# Tuning a minibinder against a COI1 F-box domain-containing protein

The surface this binder covers is a stretch of loops and a few strands, where arginines and lysines sit among methionines, tyrosines and small residues. It belongs to a COI1 F-box domain-containing protein from Petrosaviidae, and the 66-residue minibinder meets it mainly through helix 1.

Target sequence: MDDSVENYINFLSDDCLFSIFNKLESESDRNAFGLTCKNWFKVRNIAQKSIIFHCSFNPKVYKEYADCLPKLLARSPYLNLVSLAGLAELPDAALYQLTISGASLHSLSFYCCSGITDDGLEQVSIGCPNLVSLELYRCFNITDHGLENLSKGCHALKSLNLGYCVTISDRGVAAIFRNCPGIRTIIISHCRGLSGVGFRGCPSTLSHLEAESCMLSPDGLLDVVSGGGLECLNLYNLKSSTGLDVLDRVGYAKNLRFLNLKMCRYLTDDSVMAIASGCPLIEEWSLAVCHGVRLPGWFAIAMFCSKLRILHVNRCRNICDQGLQALRDGCVCLEALHIHGCRKITNNGLALFRIARPNVKQRVDEVMSIGPSIEDLFRLQ

Starting binder: GSSDIEEDEEIQELKRKAIDLTKVLVFYGKISSETGKEFKDEAKEAALNGNLKALKKLVKMLEKMM

A model of the two together, with the target as the first chain:
Amino acid sequence: MDDSVENYINFLSDDCLFSIFNKLESESDRNAFGLTCKNWFKVRNIAQKSIIFHCSFNPKVYKEYADCLPKLLARSPYLNLVSLAGLAELPDAALYQLTISGASLHSLSFYCCSGITDDGLEQVSIGCPNLVSLELYRCFNITDHGLENLSKGCHALKSLNLGYCVTISDRGVAAIFRNCPGIRTIIISHCRGLSGVGFRGCPSTLSHLEAESCMLSPDGLLDVVSGGGLECLNLYNLKSSTGLDVLDRVGYAKNLRFLNLKMCRYLTDDSVMAIASGCPLIEEWSLAVCHGVRLPGWFAIAMFCSKLRILHVNRCRNICDQGLQALRDGCVCLEALHIHGCRKITNNGLALFRIARPNVKQRVDEVMSIGPSIEDLFRLQ
Amino acid sequence: GSSDIEEDEEIQELKRKAIDLTKVLVFYGKISSETGKEFKDEAKEAALNGNLKALKKLVKMLEKMM
């Protein structure tokens, strides 16, 4: 340790453990506690109101940091944000301190913390009434009961990430909507137990839904859009048990600005027409890898989507030069076209597009997401 | 044909899976965030080039690291 660290240890006897962890970054400490605690406690100064622990650690030190977290929470009564990642064996008991000192907490994130169960959410419900943002990404032991309990105490919740929470169903989501009237953002990606009927009566504040690789029923999709407030909808790779296209129901979400339907295998022209005519405010639409969209669908987009700025058609096998021409002439606000791997489009069709619309960027990159950043939606709420 | 369509879809699924596995490995601290970026870029490049074999190999390797 350098001289400055030794001096502070003497002044911080009650906070010695935290100050030692905070300053270990300058030491070559390689024992399991030292190295893992250094990464685990890459925390900001306690006065900065945040704890972020996204580190590699040795499983042998799991018990040690489970013991340390409650002490850190107790020493930080003004915490605004806590973010923990990869603590698969962190037990619910490590969250006990939140029942005492969690009132200042606005943001709580658990990434891959499968040891947290419904009992942990009950502690959050009791201790964190001002929580605005909760992430439970890959927390495999959270059930509807946990969500019901959480919602009873966390009425100010605006953003909820349940990605890969495979043990929840429509019942748990319905409880969130009943008890959290300000909810704006929900992530249910890979939650295959959801049909979407739990969205029935969802508040009009719900503006952003991420539902990648879900299996929404026809009635569930109607309920998903029923609140009327959706501006951003991600249905990437929507699964279908029947093989039938149900996406025409998205046409009822009249305020949509950002729509991701990439790899919706059963999407047809009828649904594209219903969406284009029902959602005239769409600014960015991904139809990448949607092989069921043919000339009638492209004409419908050209006819109705007058605010479209960005269109993704990468690898669409049934967009042709006629469809490209329709988009060129009808999508007057278009700024960028992501067009790569489209077998029916010729170099001549692309060249004629460039001549007629030289300000439209023709791009080949394949983006992972569209619309507002998910991180920003959870950080600023 | 339809087998080409299924291959395109498989490529996109394997790309997403490789990126998701990489995120999980970073969260568990099994790889650094810098190494994670390299694997994500490898997945994106293989998918852009239509290289199904490279994607299968990458996903298998990532699964073994879990």

All structures and binding outcomes here come from computed models of the complex, not from measurements. Each design is made from the current lead, initially the starting binder.

## Design 1: Glu9Asp and Phe27Leu

One would expect the Glu9Asp/Phe27Leu variant to bind far more weakly than the current lead. Both mutations are in helix 1. Binder Glu9 lies against target Met263 and forms a salt bridge with Arg265, whereas the shorter aspartate finds no lasting partner. Binder Phe27 rests on target Ala85, Tyr111, Cys112 and Tyr137, but the variant docks differently, putting Leu27 against Phe299, Ala300 and Met303. Either mutation could cause the shift.

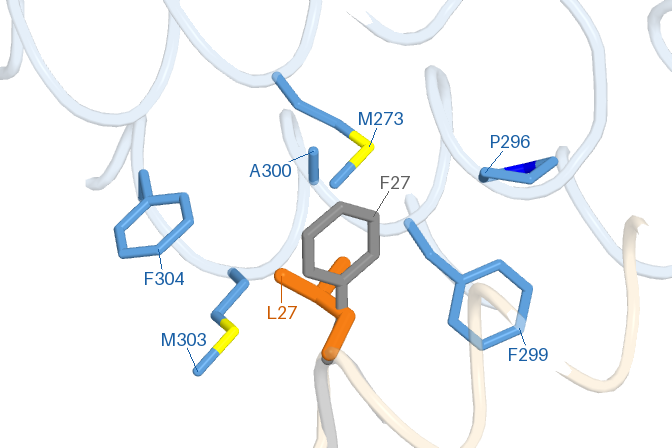
Phe27Leu near target Phe299, Ala300 and Met303, with the old binder overlaid on the new pose, the old side chain gray, the new one orange and target residues blue. In every panel, a dashed line is a polar contact in that particular model; the text counts only contacts that most of the models share.

## Design 2: Glu9Phe

In the Glu9Phe variant, the predicted bond with the target is stronger than in the current lead. The ring gives up the salt bridge but keeps contact with target Met263 and Arg265 and adds Val289 and His291, suggesting that this patch suits a broad, nonpolar side chain. Binder Glu6 takes over the pairing with Arg265, and binder Asp8 gains a hydrogen bond to His291, though binder Tyr28 loses touch with target Ala88. Glu9Phe is carried forward.

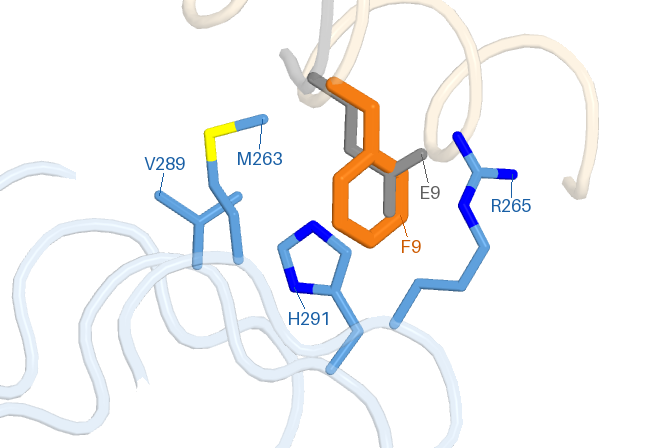
Glu9Phe with target Met263, Arg265, Val289 and His291.

## Design 3: Asp8Trp and Tyr28Phe

Carrying Asp8Trp and Tyr28Phe, the binder forms a modelled interaction far weaker than that of the current lead. Tryptophan cannot reproduce the salt bridge from binder Asp8 to target Arg317, and phenylalanine removes the hydroxyl of binder Tyr28, which lies against target Gly86 and Cys112. The lost charge is a plausible cause, but the variant cannot be placed reliably, so its contacts are unknown.

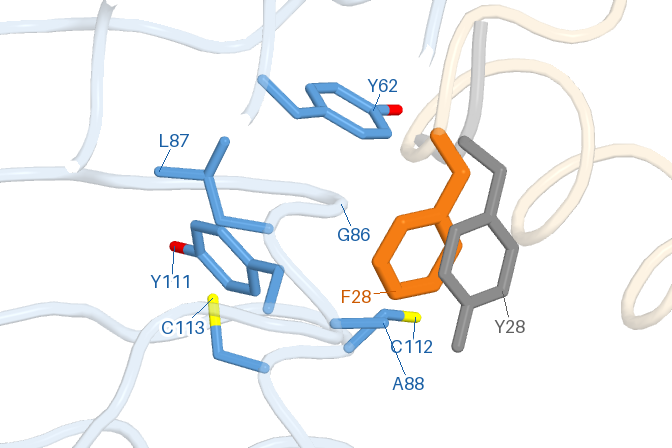
Tyr28Phe, overlaid on the earlier pose, near target Tyr62, Gly86 and Cys112.

## Design 4: Glu6Gln and Glu13Gln

If we introduce Glu6Gln and Glu13Gln, what we see is looser predicted binding. These helix 1 mutations preserve size while removing charge. At binder position 6, the salt bridge to target Arg265 becomes a hydrogen bond. Position 13 still touches target Met263 but loses its bridge to Lys239. Charge therefore seems to matter at one or both sites.

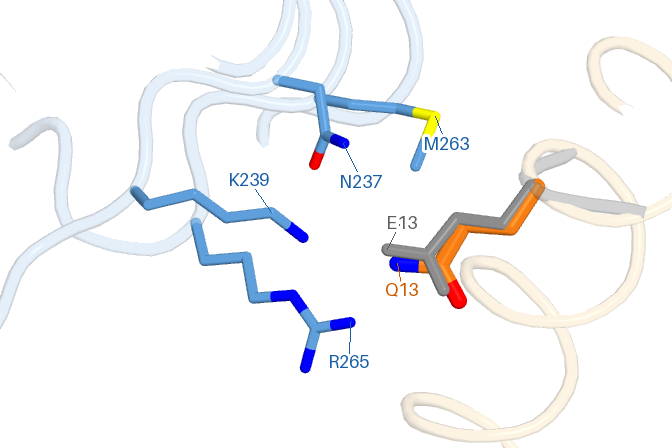
Glu13Gln with target Asn237, Lys239, Met263 and Arg265.

## Design 5: Phe27Ile and Gly50Asp

One would expect the Phe27Ile/Gly50Asp variant to bind more tightly than the current lead. Isoleucine keeps the contacts with target Ala85, Tyr111 and Cys112 while letting go of Tyr137. In a binder loop, Asp50 forms a salt bridge with target Arg315, where glycine has no consistent contact. That new ion pair is an appealing explanation, although this design cannot separate the two effects. Both mutations are carried forward.

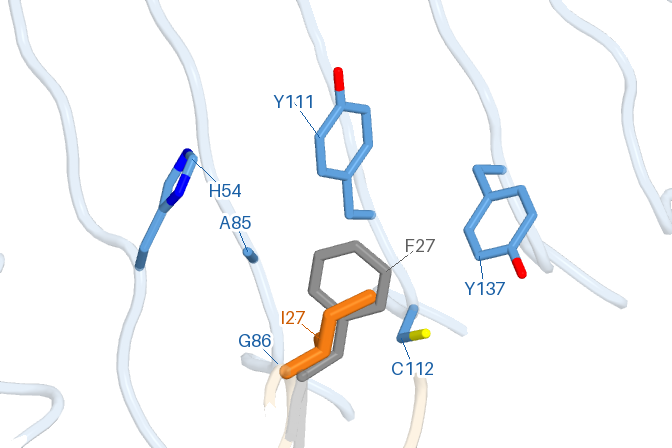
Phe27Ile with target Ala85, Tyr111, Cys112 and Tyr137.

## Design 6: Phe9Met and Ile27Phe

With Phe9Met and Ile27Phe, the computed bond with the target is weaker than in the current lead. Binder Phe27 regains target Tyr137, but Met9 touches only Met263, giving up Arg265, Val289 and His291. Binder Ile5 also slips off target Arg317. The flexible methionine probably covers this patch less well than a flat ring does.

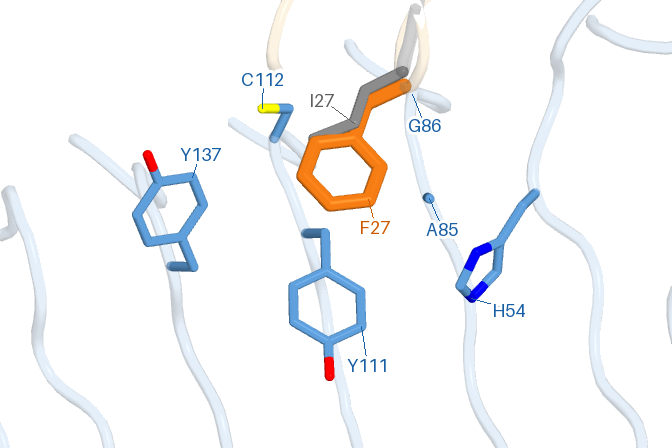
Ile27Phe with target Ala85, Tyr111, Cys112 and Tyr137.

## Design 7: Lys15Met and Asp20Trp

Carrying Lys15Met and Asp20Trp, the binder is predicted to interact more weakly than the current lead. Midway along helix 1, Met15 meets target Met368 and removes a positive charge near Lys262, but sacrifices the salt bridge to Glu366. Binder Trp20 leans on target Arg138 and Tyr164, replacing the aspartate's hydrogen bond to Tyr164. The added packing apparently does not repay the lost polar interactions.

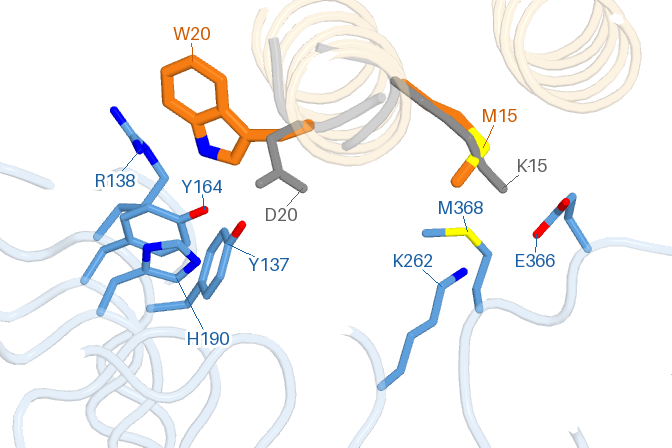
Lys15Met and Asp20Trp with target Arg138, Tyr164, Lys262, Glu366 and Met368.

## Design 8: Glu13Lys and Tyr28Lys

Introduce Glu13Lys and Tyr28Lys, and we see far looser binding in the prediction. Reversing the charge at binder position 13 would turn attraction to target Lys239 into repulsion, while Lys28 puts a charge where a ring covers target Gly86 and Cys112. Both could hurt, but the model gives no dependable arrangement in which to check.

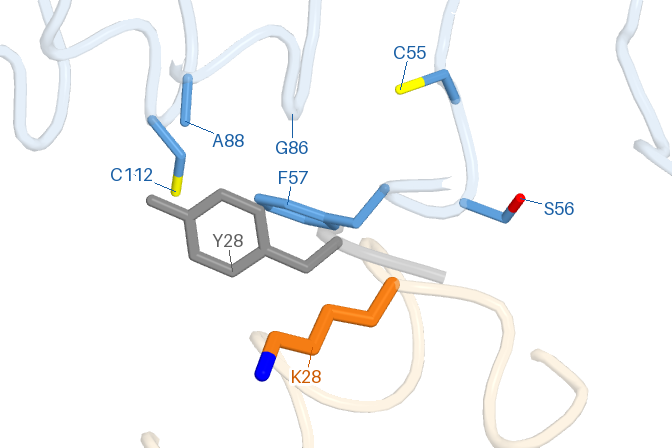
Tyr28Lys with target Phe57, Gly86, Ala88 and Cys112.

## Design 9: Gly1Trp and Asp8Trp

The Gly1Trp/Asp8Trp variant is expected to bind far more weakly than the current lead. At the binder's previously unengaged N-terminus, Trp1 reaches target His291 and Gly292. Binder Trp8 spreads over target His291, Arg315, Arg317 and Arg343, but lacks the aspartate's hydrogen bond to His291 and salt bridge to Arg317. This arginine cluster likely prefers a small anion to a large neutral ring.

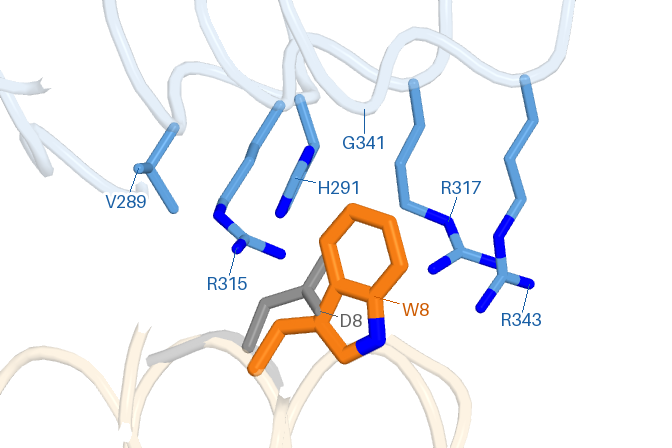
Asp8Trp with target His291, Arg315, Arg317 and Arg343.

## Design 10: Asp8Thr and Ser32Arg

In the Asp8Thr/Ser32Arg variant, the modelled bond is far weaker than in the current lead. Threonine is small and polar, yet cannot form a salt bridge with target Arg317. Binder Ser32, in a loop, has no regular target contact to lose, though arginine could cause trouble of its own. The docking is too uncertain to interpret, but the result fits a need for charge at position 8.

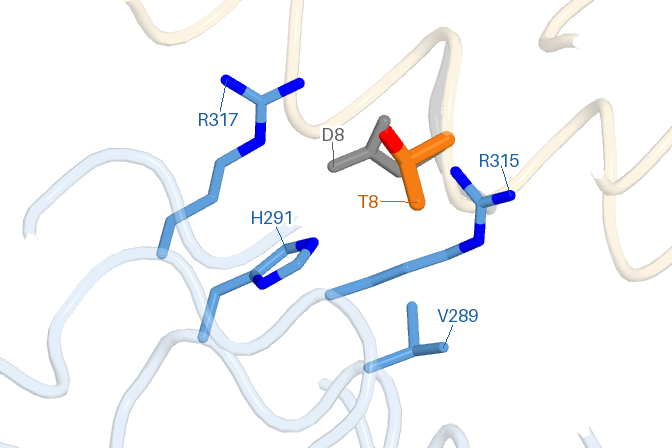
Asp8Thr, overlaid on the earlier pose, with target His291, Arg315 and Arg317.

## Design 11: Phe9Leu and Ser33Asp

With Phe9Leu and Ser33Asp, the binder forms a weaker predicted interaction than the current lead. Of the ring's target partners, leucine retains only Arg265, and binder Asp8 loses its hold on target His291. In helix 2, Asp33 merely grazes target Ser56, where serine has no stable contact. Hydrophobicity alone seems insufficient at position 9.

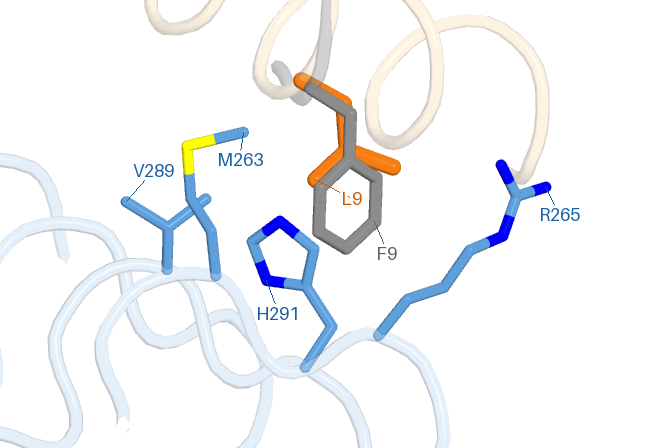
Phe9Leu with target Met263, Arg265, Val289 and His291.

## Design 12: Tyr28Trp and Gly29Glu

If we introduce Tyr28Trp and Gly29Glu, the computed binding becomes far looser. Binder Trp28 leaves the tyrosine's site on target Gly86 and Cys112 for Phe57. In the following loop, Glu29 only brushes target His54 and Ser56, adding little to glycine's faint contact with Ser56. The larger ring may fit poorly, or the loop may need glycine's flexibility; the contacts alone don't explain so large a drop.

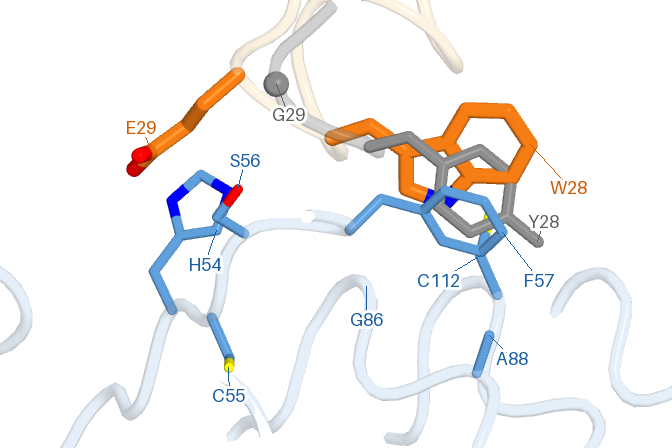
Tyr28Trp and Gly29Glu with target His54, Ser56, Phe57, Gly86 and Cys112.

## Design 13: Ile27Tyr

One would expect the Ile27Tyr variant to bind about as tightly as the current lead. Tyrosine keeps target Ala85, Tyr111 and Cys112, reaches Tyr137 and adds a backbone hydrogen bond to Tyr62. These extra contacts bring no clear benefit, suggesting that the site accepts either shape. Ile27 stays.

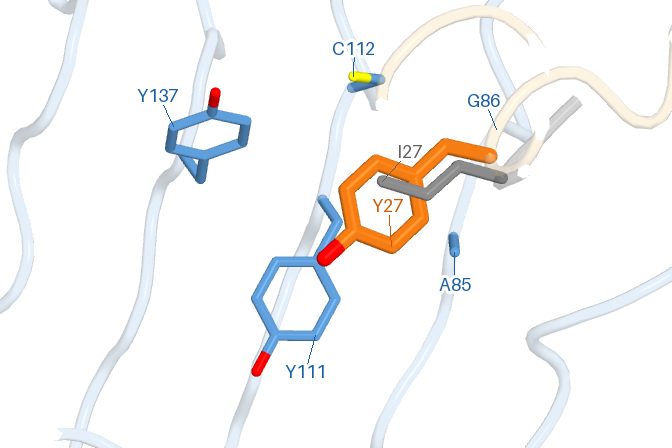
Ile27Tyr with target Ala85, Tyr111, Cys112 and Tyr137.

## What this target wants from a binder

The best overall is design 5, carrying Glu9Phe, Phe27Ile and Gly50Asp. It is predicted to bind far better than the starting binder, with a confidently modelled interface.

Final binder: GSSDIEEDFEIQELKRKAIDLTKVLVIYGKISSETGKEFKDEAKEAALNDNLKALKKLVKMLEKMM

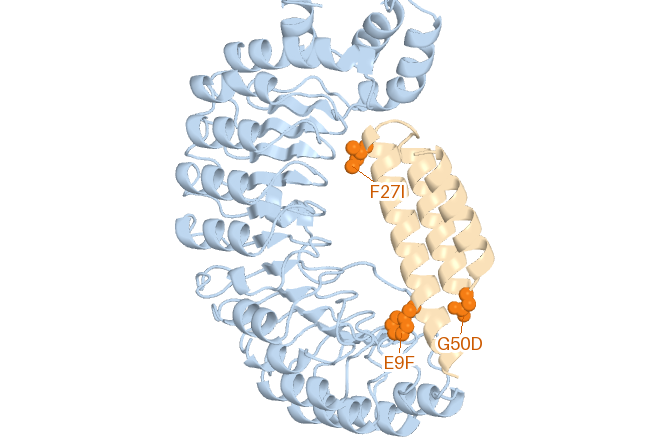
The whole final complex, with the target pale blue, the binder pale orange and side chains that differ from the start as orange spheres.

The predictions favor acidic binder residues facing the target's basic loops: Glu6 at Arg265, Asp8 at Arg317, Glu13 at Lys239 and probably Asp50 at Arg315. They also favor phenylalanine at position 9, spanning target Met263, Arg265, Val289 and His291. That is the only gain isolated by a single mutation, so the other preferences are more tentative.

Further along the binder, the models favor keeping Lys15 and Asp20 for their polar contacts, isoleucine or tyrosine at position 27, and Tyr28 followed by Gly29. They argue against neutralizing or reversing the interface acids, replacing Phe9 with methionine or leucine, and adding tryptophan at the expense of an existing salt bridge or hydrogen bond.